Nanobody variants against an S23 ribosomal protein

The nanobody covered a broad surface on its target, an S23 ribosomal protein from the Bacteroidota/Chlorobiota group: an N-terminal strand, a polar loop, and helices bearing hydrophobic and charged side chains. All structures and binding effects described here were computed, and none was measured in an experiment.

Target sequence: MSESKKIGNITFEDLEVYKLTLAFTIKIFDLLNEKQFEREFSFKDQLKRATLSISNNIAEGFERETDKEYIRFLYFSKGSAGEVRNILNILKETNYINEDKWLL

Starting nanobody: EVQLVESGGGVVQPGGSLRLSCAASGSVSSNSVMAWYRQAPGKQRELVALILSGWVLKSADSVKGRFTISRVNAKDTVYLQMNSLRPEDTALYYCYMLQRLGGLFREYWGQGTLVTVSS

This is the structural model for those sequences.
Amino acid sequence: MSESKKIGNITFEDLEVYKLTLAFTIKIFDLLNEKQFEREFSFKDQLKRATLSISNNIAEGFERETDKEYIRFLYFSKGSAGEVRNILNILKETNYINEDKWLL
Amino acid sequence: EVQLVESGGGVVQPGGSLRLSCAASGSVSSNSVMAWYRQAPGKQRELVALILSGWVLKSADSVKGRFTISRVNAKDTVYLQMNSLRPEDTALYYCYMLQRLGGLFREYWGQGTLVTVSS
């Protein structure tokens, strides 16, 4: 038997999608502290910005007044996740990271 | 009002496969997030996998490579394909949905479908 419940007085920190993208961001920042990236300043900046956009867009969408704007920012977040996935694919193909470690 | 109906649970041997389905009825928004949670006896409910419109955001580390979540938006249905099942996967599996309608978030839980993996 299914049940429904309205959730009042929540913040974007309560959303599971936000928590997951934040945890992923932390993993990416930890990756970028490894020695192979020590002098890759421009690359690190690019990946950090793209990764931050994932959770930033969820937080911004949550704060928007309309459901339509909320949807739009969720899809911006998905787009940023795709950008990060592409960068990670490139890192794998150029031997900066191991093949099987990085999933979102 | 949305209702979630799970199906596909059962008893399987270790190494076997099951496919869980969850059909959502009622007013489902394109902003909805759907997920599978599980709760084993004596344990806390844990997230297994979560999907937003086709964007898979998480599969729990304990099931990585073995379970795949997917969603058919036209049918408002989410699936969990479970392969290489192990006794520790034995649990009650719950379908979950969160959506925002009229500025208010609502969460919905299915009743659960039992998966038993036994030799």

Numbering is sequential along each chain and follows no antibody scheme. In the starting model, the binder's CDR3 paired with the target strand through the backbones of Phe105 and Glu107, while its Arg100 reached the polar loop. CDR2 lay against the helices. Each variant was built on, and compared with, the best design so far, called the parent.

Variant 1. Asn31Ser/Trp55Ser/Glu107Asp had a strongly negative predicted effect. In the parent, Trp55 of CDR2 rested against target Ile54, Ser77, Lys78, Ala81 and Leu104, a patch that serine is too small to cover. Losing the ring was a plausible cause, but the variant could not be placed reliably on the target, and the other replacements may have contributed.

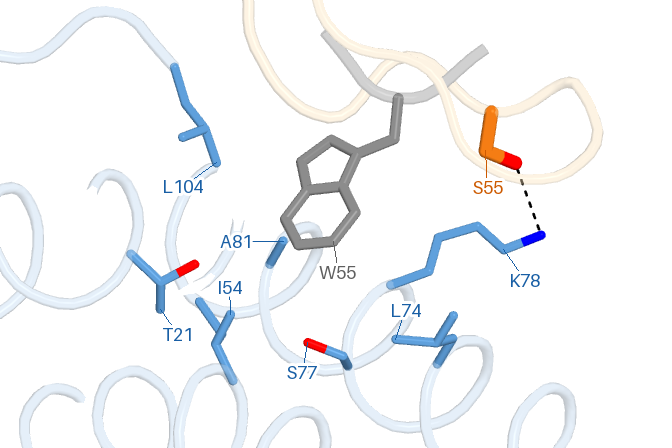
Trp55Ser is shown with the old side chain in gray, the new one in orange, and target residues including Ile54, Lys78 and Ala81 in blue. Only one of the repeated predictions is pictured each time, with dashes for its possible hydrogen bonds; the text counts only contacts that most of the models share.

Variant 2. For Ser30Arg/Leu52Trp, the predicted effect was also strongly negative. Ser30 in CDR1 had only grazed target Ile71 and Tyr75, while Leu52 in CDR2 had leaned on target Leu74. Both replacements added bulk beside the same helix, but without a trustworthy model of the complex, neither could be singled out.

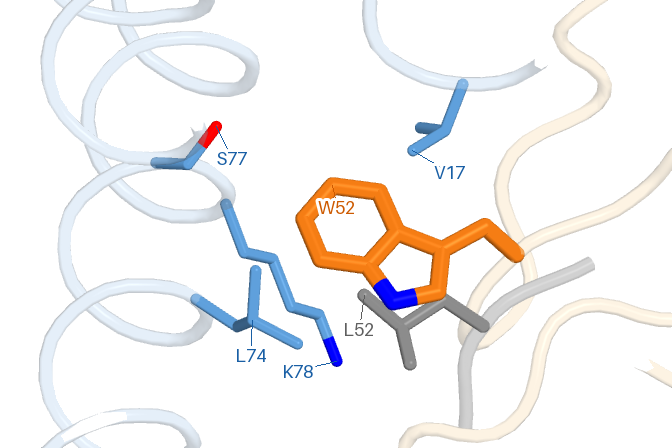
Leu52Trp is shown with target Val17, Leu74, Ser77 and Lys78.

Variant 3. The predicted effect of Asn31His/Leu57Phe/Gly103Tyr was negative. Phe57 kept its contact with target Val17 and added Leu20, Ile58 and Leu104. However, His31 left target Tyr70 and Ile71, and Tyr103 exchanged a backbone hydrogen bond to target Asp67 for a bond to Glu65. The binder's Ser53 also lost its hydrogen bond to target Tyr75. Such losses may have outweighed the extra hydrophobic contact.

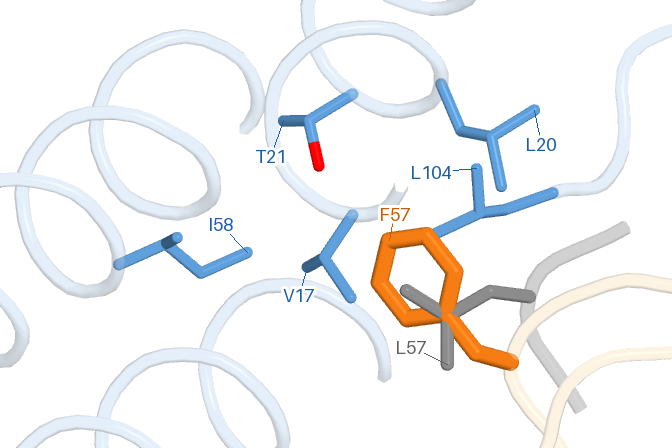
Leu57Phe is shown with target Val17, Leu20, Ile58 and Leu104.

Variant 4. Ser30Gly/Lys58Arg/Gly103Tyr gave a large negative predicted effect. Lys58 had touched target Leu20 near the like charge of target Lys27, and arginine retained that positive charge. No dependable structure emerged. Both variants carrying Gly103Tyr had now fared poorly, suggesting, without isolating it, that CDR3 benefited from glycine's backbone freedom.

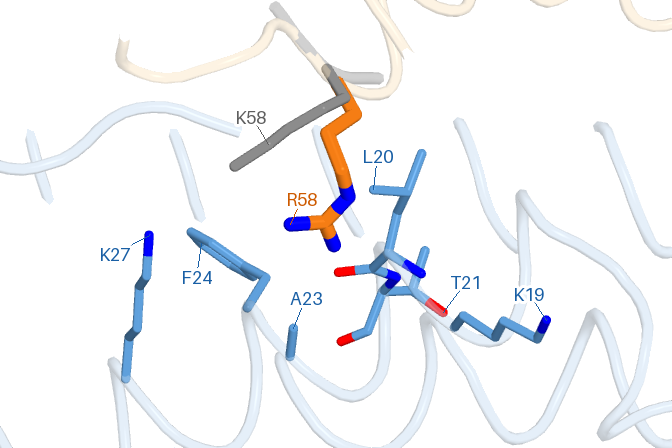
Lys58Arg is laid onto the parent's pose, with target Leu20, Phe24 and Lys27.

Variant 5. With Asn31Gly/Ser53Gln/Leu98Tyr, the predicted effect was positive. Leu98 in CDR3 had scarcely reached target Ile7 and Leu15, whereas the larger tyrosine settled against Leu15. Gly31 only brushed target Tyr70, Ile71 and Leu74, and Gln53 rested on target Tyr75 where serine had made a hydrogen bond. Better filling of the space beside Leu15 was one possible explanation. All three replacements were carried forward.

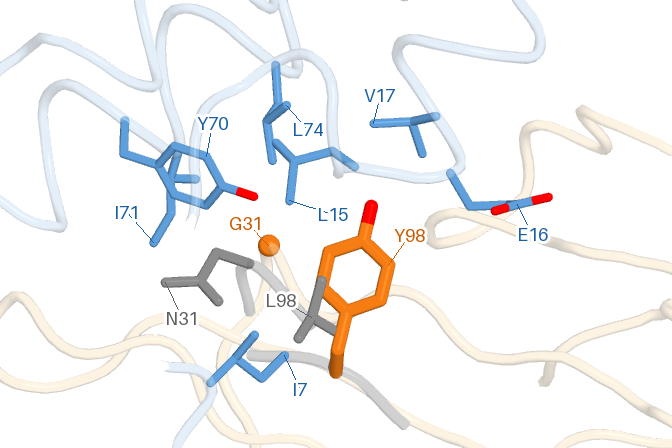
Asn31Gly/Leu98Tyr is shown with target Ile7, Leu15, Tyr70 and Ile71.

Variant 6. Leu52Tyr/Arg106Lys was strongly negative in its predicted effect. Tyr52 touched target Leu74, just as leucine had. In CDR3, Lys106 stayed against target Lys6 but lost Lys5, and elsewhere the binder's Val33 lost contact with target Val17. These modest changes did not explain so large a decline.

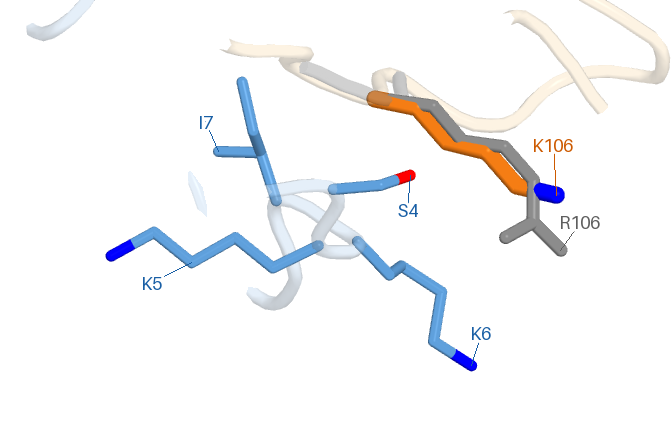
Arg106Lys is shown with target Ser4, Lys5, Lys6 and Ile7.

Variant 7. Leu52Trp/Gly54Asp/Leu101Arg had a positive predicted effect. Trp52 extended beyond target Leu74 to Tyr75 and Lys78, and Asp54 formed a salt bridge with that lysine where glycine had made no stable contact. Arg101, like leucine, merely skimmed target Asp67. The CDR2 pair probably supplied the gain by combining a broad ring with a complementary charge. Trp52 had also appeared in variant 2, so its context evidently mattered. This variant became the parent.

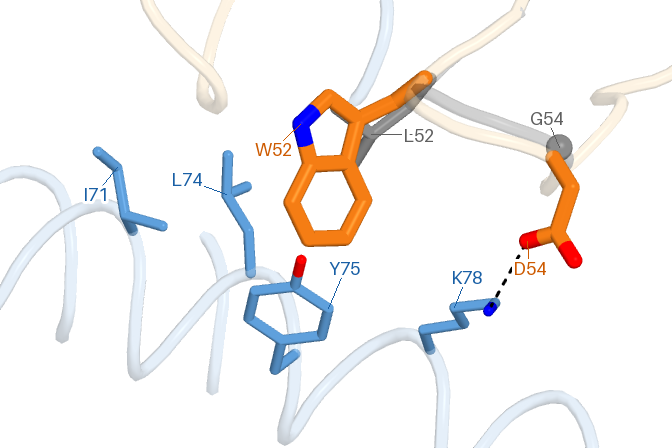
Leu52Trp/Gly54Asp is shown with target Ile71, Leu74, Tyr75 and Lys78.

Variant 8. For Gln53Ala/Asp54Trp/Lys58Leu, the predicted effect was negative. Alanine removed the hydrogen bond that Gln53 made to target Tyr75 in this parent. Trp54 lay against target Tyr75 and Lys78 but could not form the salt bridge, and the binder's Trp52 lost its own contact with that lysine. Position 58 remained marginal. Added bulk seemed a poor substitute for matched polar interactions.

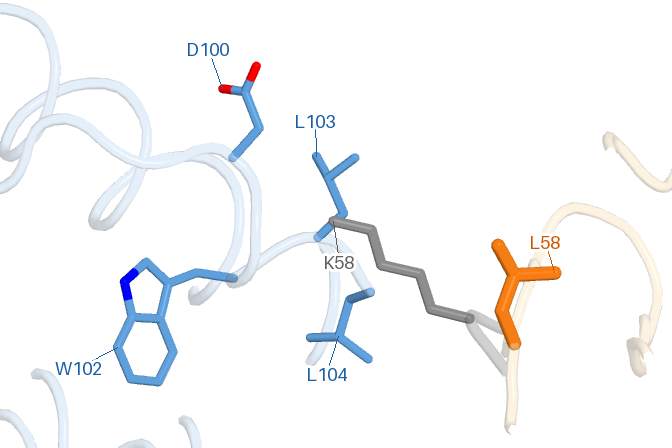
Lys58Leu is shown with target Asp100, Trp102, Leu103 and Leu104.

Variant 9. Arg100Phe/Phe105Met/Glu107Ile produced a sharply negative predicted effect. Arg100 had hydrogen-bonded to the backbone of target Phe62, Arg64 and Glu65 and formed a salt bridge with Asp67, none of which a phenylalanine side chain can do. Phe105 had nestled among target Ile7, Ile10, Leu15, Phe62 and Tyr70. Disturbing both sites together may explain why no convincing binding arrangement was found.

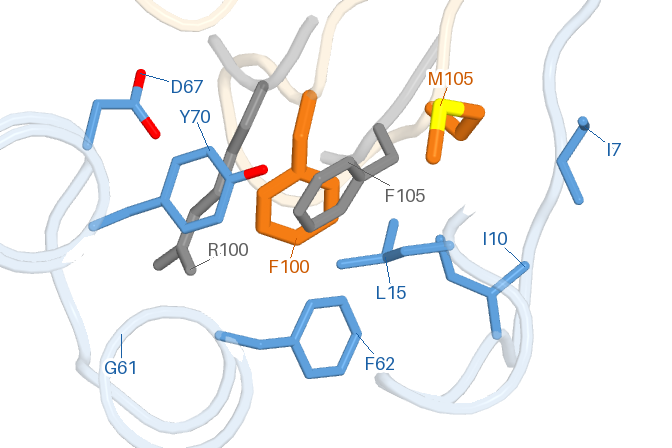
Arg100Phe/Phe105Met is shown with target Ile7, Phe62, Asp67 and Tyr70.

Variant 10. The predicted effect of Tyr98Trp/Arg101Trp/Phe105Arg was strongly negative. Tyr98 had touched target Leu15 and hydrogen-bonded to the backbone of Val17, and tryptophan lacks its hydroxyl. Arg105 would have brought a charge into the hydrophobic pocket that phenylalanine occupied. Either could have been costly, but the modelled complex was too uncertain to tell.

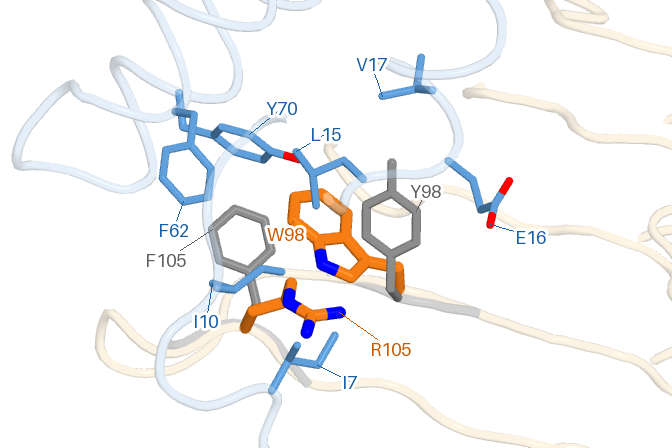
Tyr98Trp/Phe105Arg is laid onto the parent's pose, with target Ile7, Leu15, Val17 and Phe62.

Variant 11. Gly31Asn/Trp55Phe had a large negative predicted effect, leaving no reliable model of the complex. Asn31 had been accommodated in the starting design, so suspicion fell more on Phe55, whose smaller ring might not span the patch around target Ile54 and Ala81. That reading agreed with variant 1, although asparagine might also have fitted poorly in the altered parent.

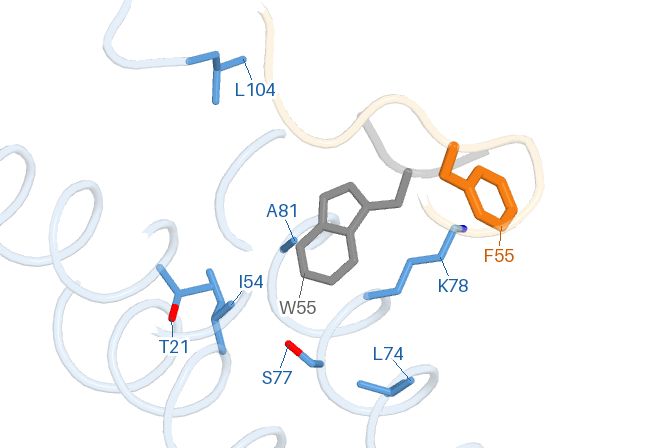
Trp55Phe is shown with target Ile54, Ser77, Lys78 and Ala81.

Variant 12. With Val33Met/Lys58Ser, the predicted effect was positive. Val33 in CDR1 had no lasting target contact in the parent, whereas the longer, flexible methionine reached both target Val17 and Leu74. Ser58 sat against target Leu20, which lysine had by then only grazed. Bridging two helices with a hydrophobic side chain may have helped, as may shedding a positive charge. Both replacements passed into the new parent.

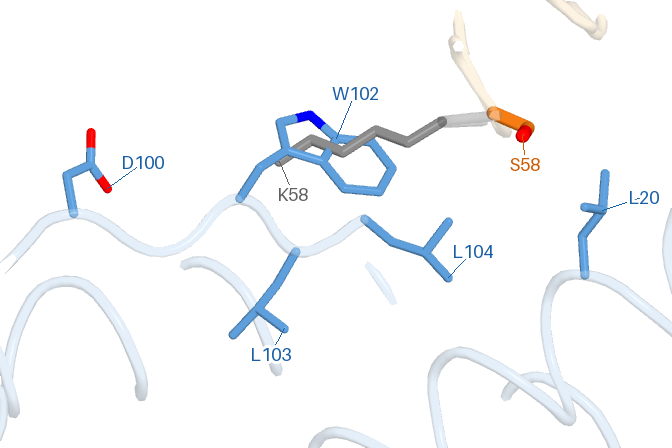
Lys58Ser is shown with target Leu20, Trp102 and Leu104.

Variant 13. Trp52Leu/Gln53Ser/Asp54Gly, which restored three starting residues, had a negative predicted effect. Leu52 made only glancing contact with target Leu74 and Tyr75, Ser53 touched Tyr75 without a hydrogen bond, and Gly54 gave up the salt bridge to target Lys78. The reversal supported the value of this CDR2 segment as a group.

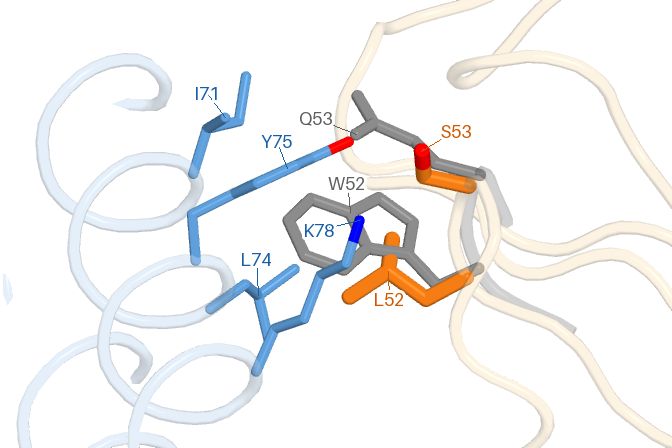
Trp52Leu/Gln53Ser is shown with target Leu74, Tyr75 and Lys78.

Variant 14. For Asp54Phe/Ser58Asp/Arg106Gly, the predicted effect was strongly negative. The replacements removed the charge that paired with target Lys78, put a carboxylate where serine had met hydrophobic target Leu20, and deleted the side chain lying along target Lys6. Each was a plausible liability, but the variant's position on the target remained unresolved.

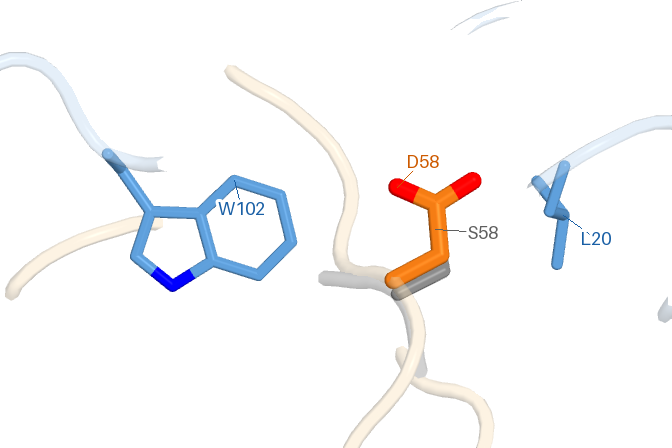
Ser58Asp is laid onto the parent's pose, with target Leu20 and Trp102.

Variant 15. Arg100Gln/Leu104Tyr gave a negative predicted effect. Gln100 still touched target Tyr70 and hydrogen-bonded to Asp67, but the salt bridge and the bonds to the target loop's backbone were gone. The binder's Tyr104 met target Lys6 as leucine had, so the loss of arginine's reach and charge was the likelier cause.

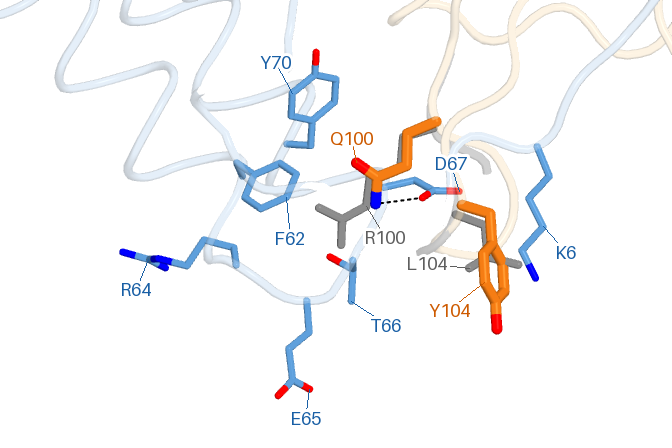
Arg100Gln/Leu104Tyr is shown with target Lys6, Phe62, Glu65 and Asp67.

Variant 16. The predicted effect of Asp54Glu/Arg101Lys/Phe105Leu was negative. Glu54 preserved the salt bridge to target Lys78, and Lys101 stayed peripheral. Leu105 maintained the backbone pairing with target Ile7 but no longer reached Leu15 or Tyr70. The binder's Tyr98 regained contact with target Leu15 while losing its bond to Val17. A less completely filled pocket may have contributed.

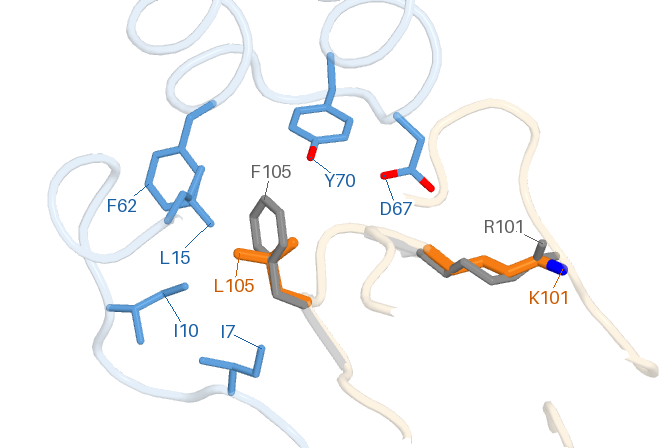
Arg101Lys/Phe105Leu is shown with target Ile7, Leu15, Asp67 and Tyr70.

Variant 17. Leu57Phe/Phe105Leu was about neutral in its predicted effect. Leu105 retained only target Ile7 and Ile10, while Phe57 spread from target Val17 onto Leu20 and Thr21. A gain at one site may have offset a loss at the other, though neither replacement was tested alone. The parent was kept.

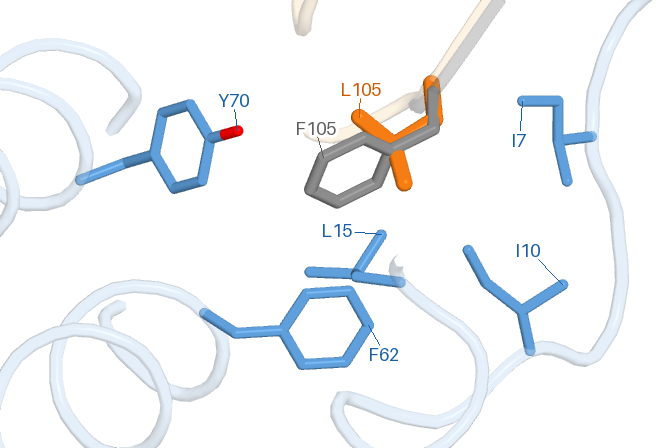
Phe105Leu is shown with target Ile7, Ile10, Leu15, Phe62 and Tyr70.

Variant 18. Met33Val/Trp52Ile/Tyr98Leu had a negative predicted effect. Val33 made no stable target contact, Ile52 touched target Val17 instead of Leu74, Tyr75 and Lys78, and Leu98 lacked the hydrogen bond to the target's Val17 backbone. The three smaller side chains apparently covered the helical surface less well.

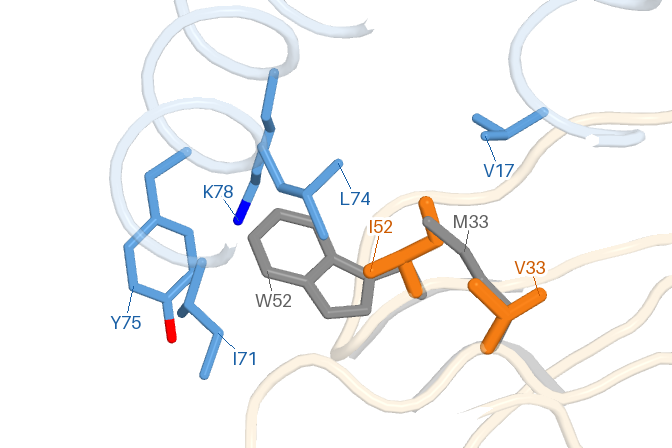
Met33Val/Trp52Ile is shown with target Val17, Leu74, Tyr75 and Lys78.

The best design overall was variant 12, carrying Asn31Gly/Val33Met/Leu52Trp/Ser53Gln/Gly54Asp/Lys58Ser/Leu98Tyr/Leu101Arg. Relative to the start, the combined predicted effect was strongly positive, and the interface was modelled with confidence.

Final nanobody: EVQLVESGGGVVQPGGSLRLSCAASGSVSSGSMMAWYRQAPGKQRELVALIWQDWVLSSADSVKGRFTISRVNAKDTVYLQMNSLRPEDTALYYCYMYQRRGGLFREYWGQGTLVTVSS

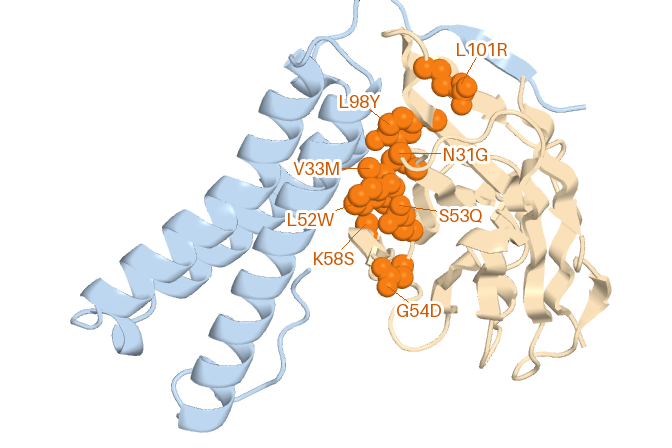
The final complex is shown with the target in pale blue, the binder in pale orange, and side chains that differ from the start as orange spheres.

Along the target's strand and polar loop, the predictions favored a CDR3 that paired its backbone with target Lys5 and Ile7. They favored arginine at binder position 100, to engage target Asp67 and the nearby backbone, and phenylalanine at 105, to fill the hydrophobic pocket. Leucine at 105 broke even only alongside Phe57. The binder's Gly102 and Gly103 added backbone hydrogen bonds to target Asp67.

On the helices, the predictions favored large hydrophobic side chains with polar partners beside them: Trp52 and Trp55 around target Lys78, Met33 between target Val17 and Leu74, Gln53 at target Tyr75, an acidic residue at 54 for the salt bridge, and Tyr98 reaching the target's Val17 backbone. Small, neutral Ser58 fitted beside target Leu20. They disfavored variants that shrank either tryptophan, removed the charge at 54 or 100, put tyrosine at 103, or introduced a charge at 105. Because every variant combined replacements, these preferences for individual positions remain inferences.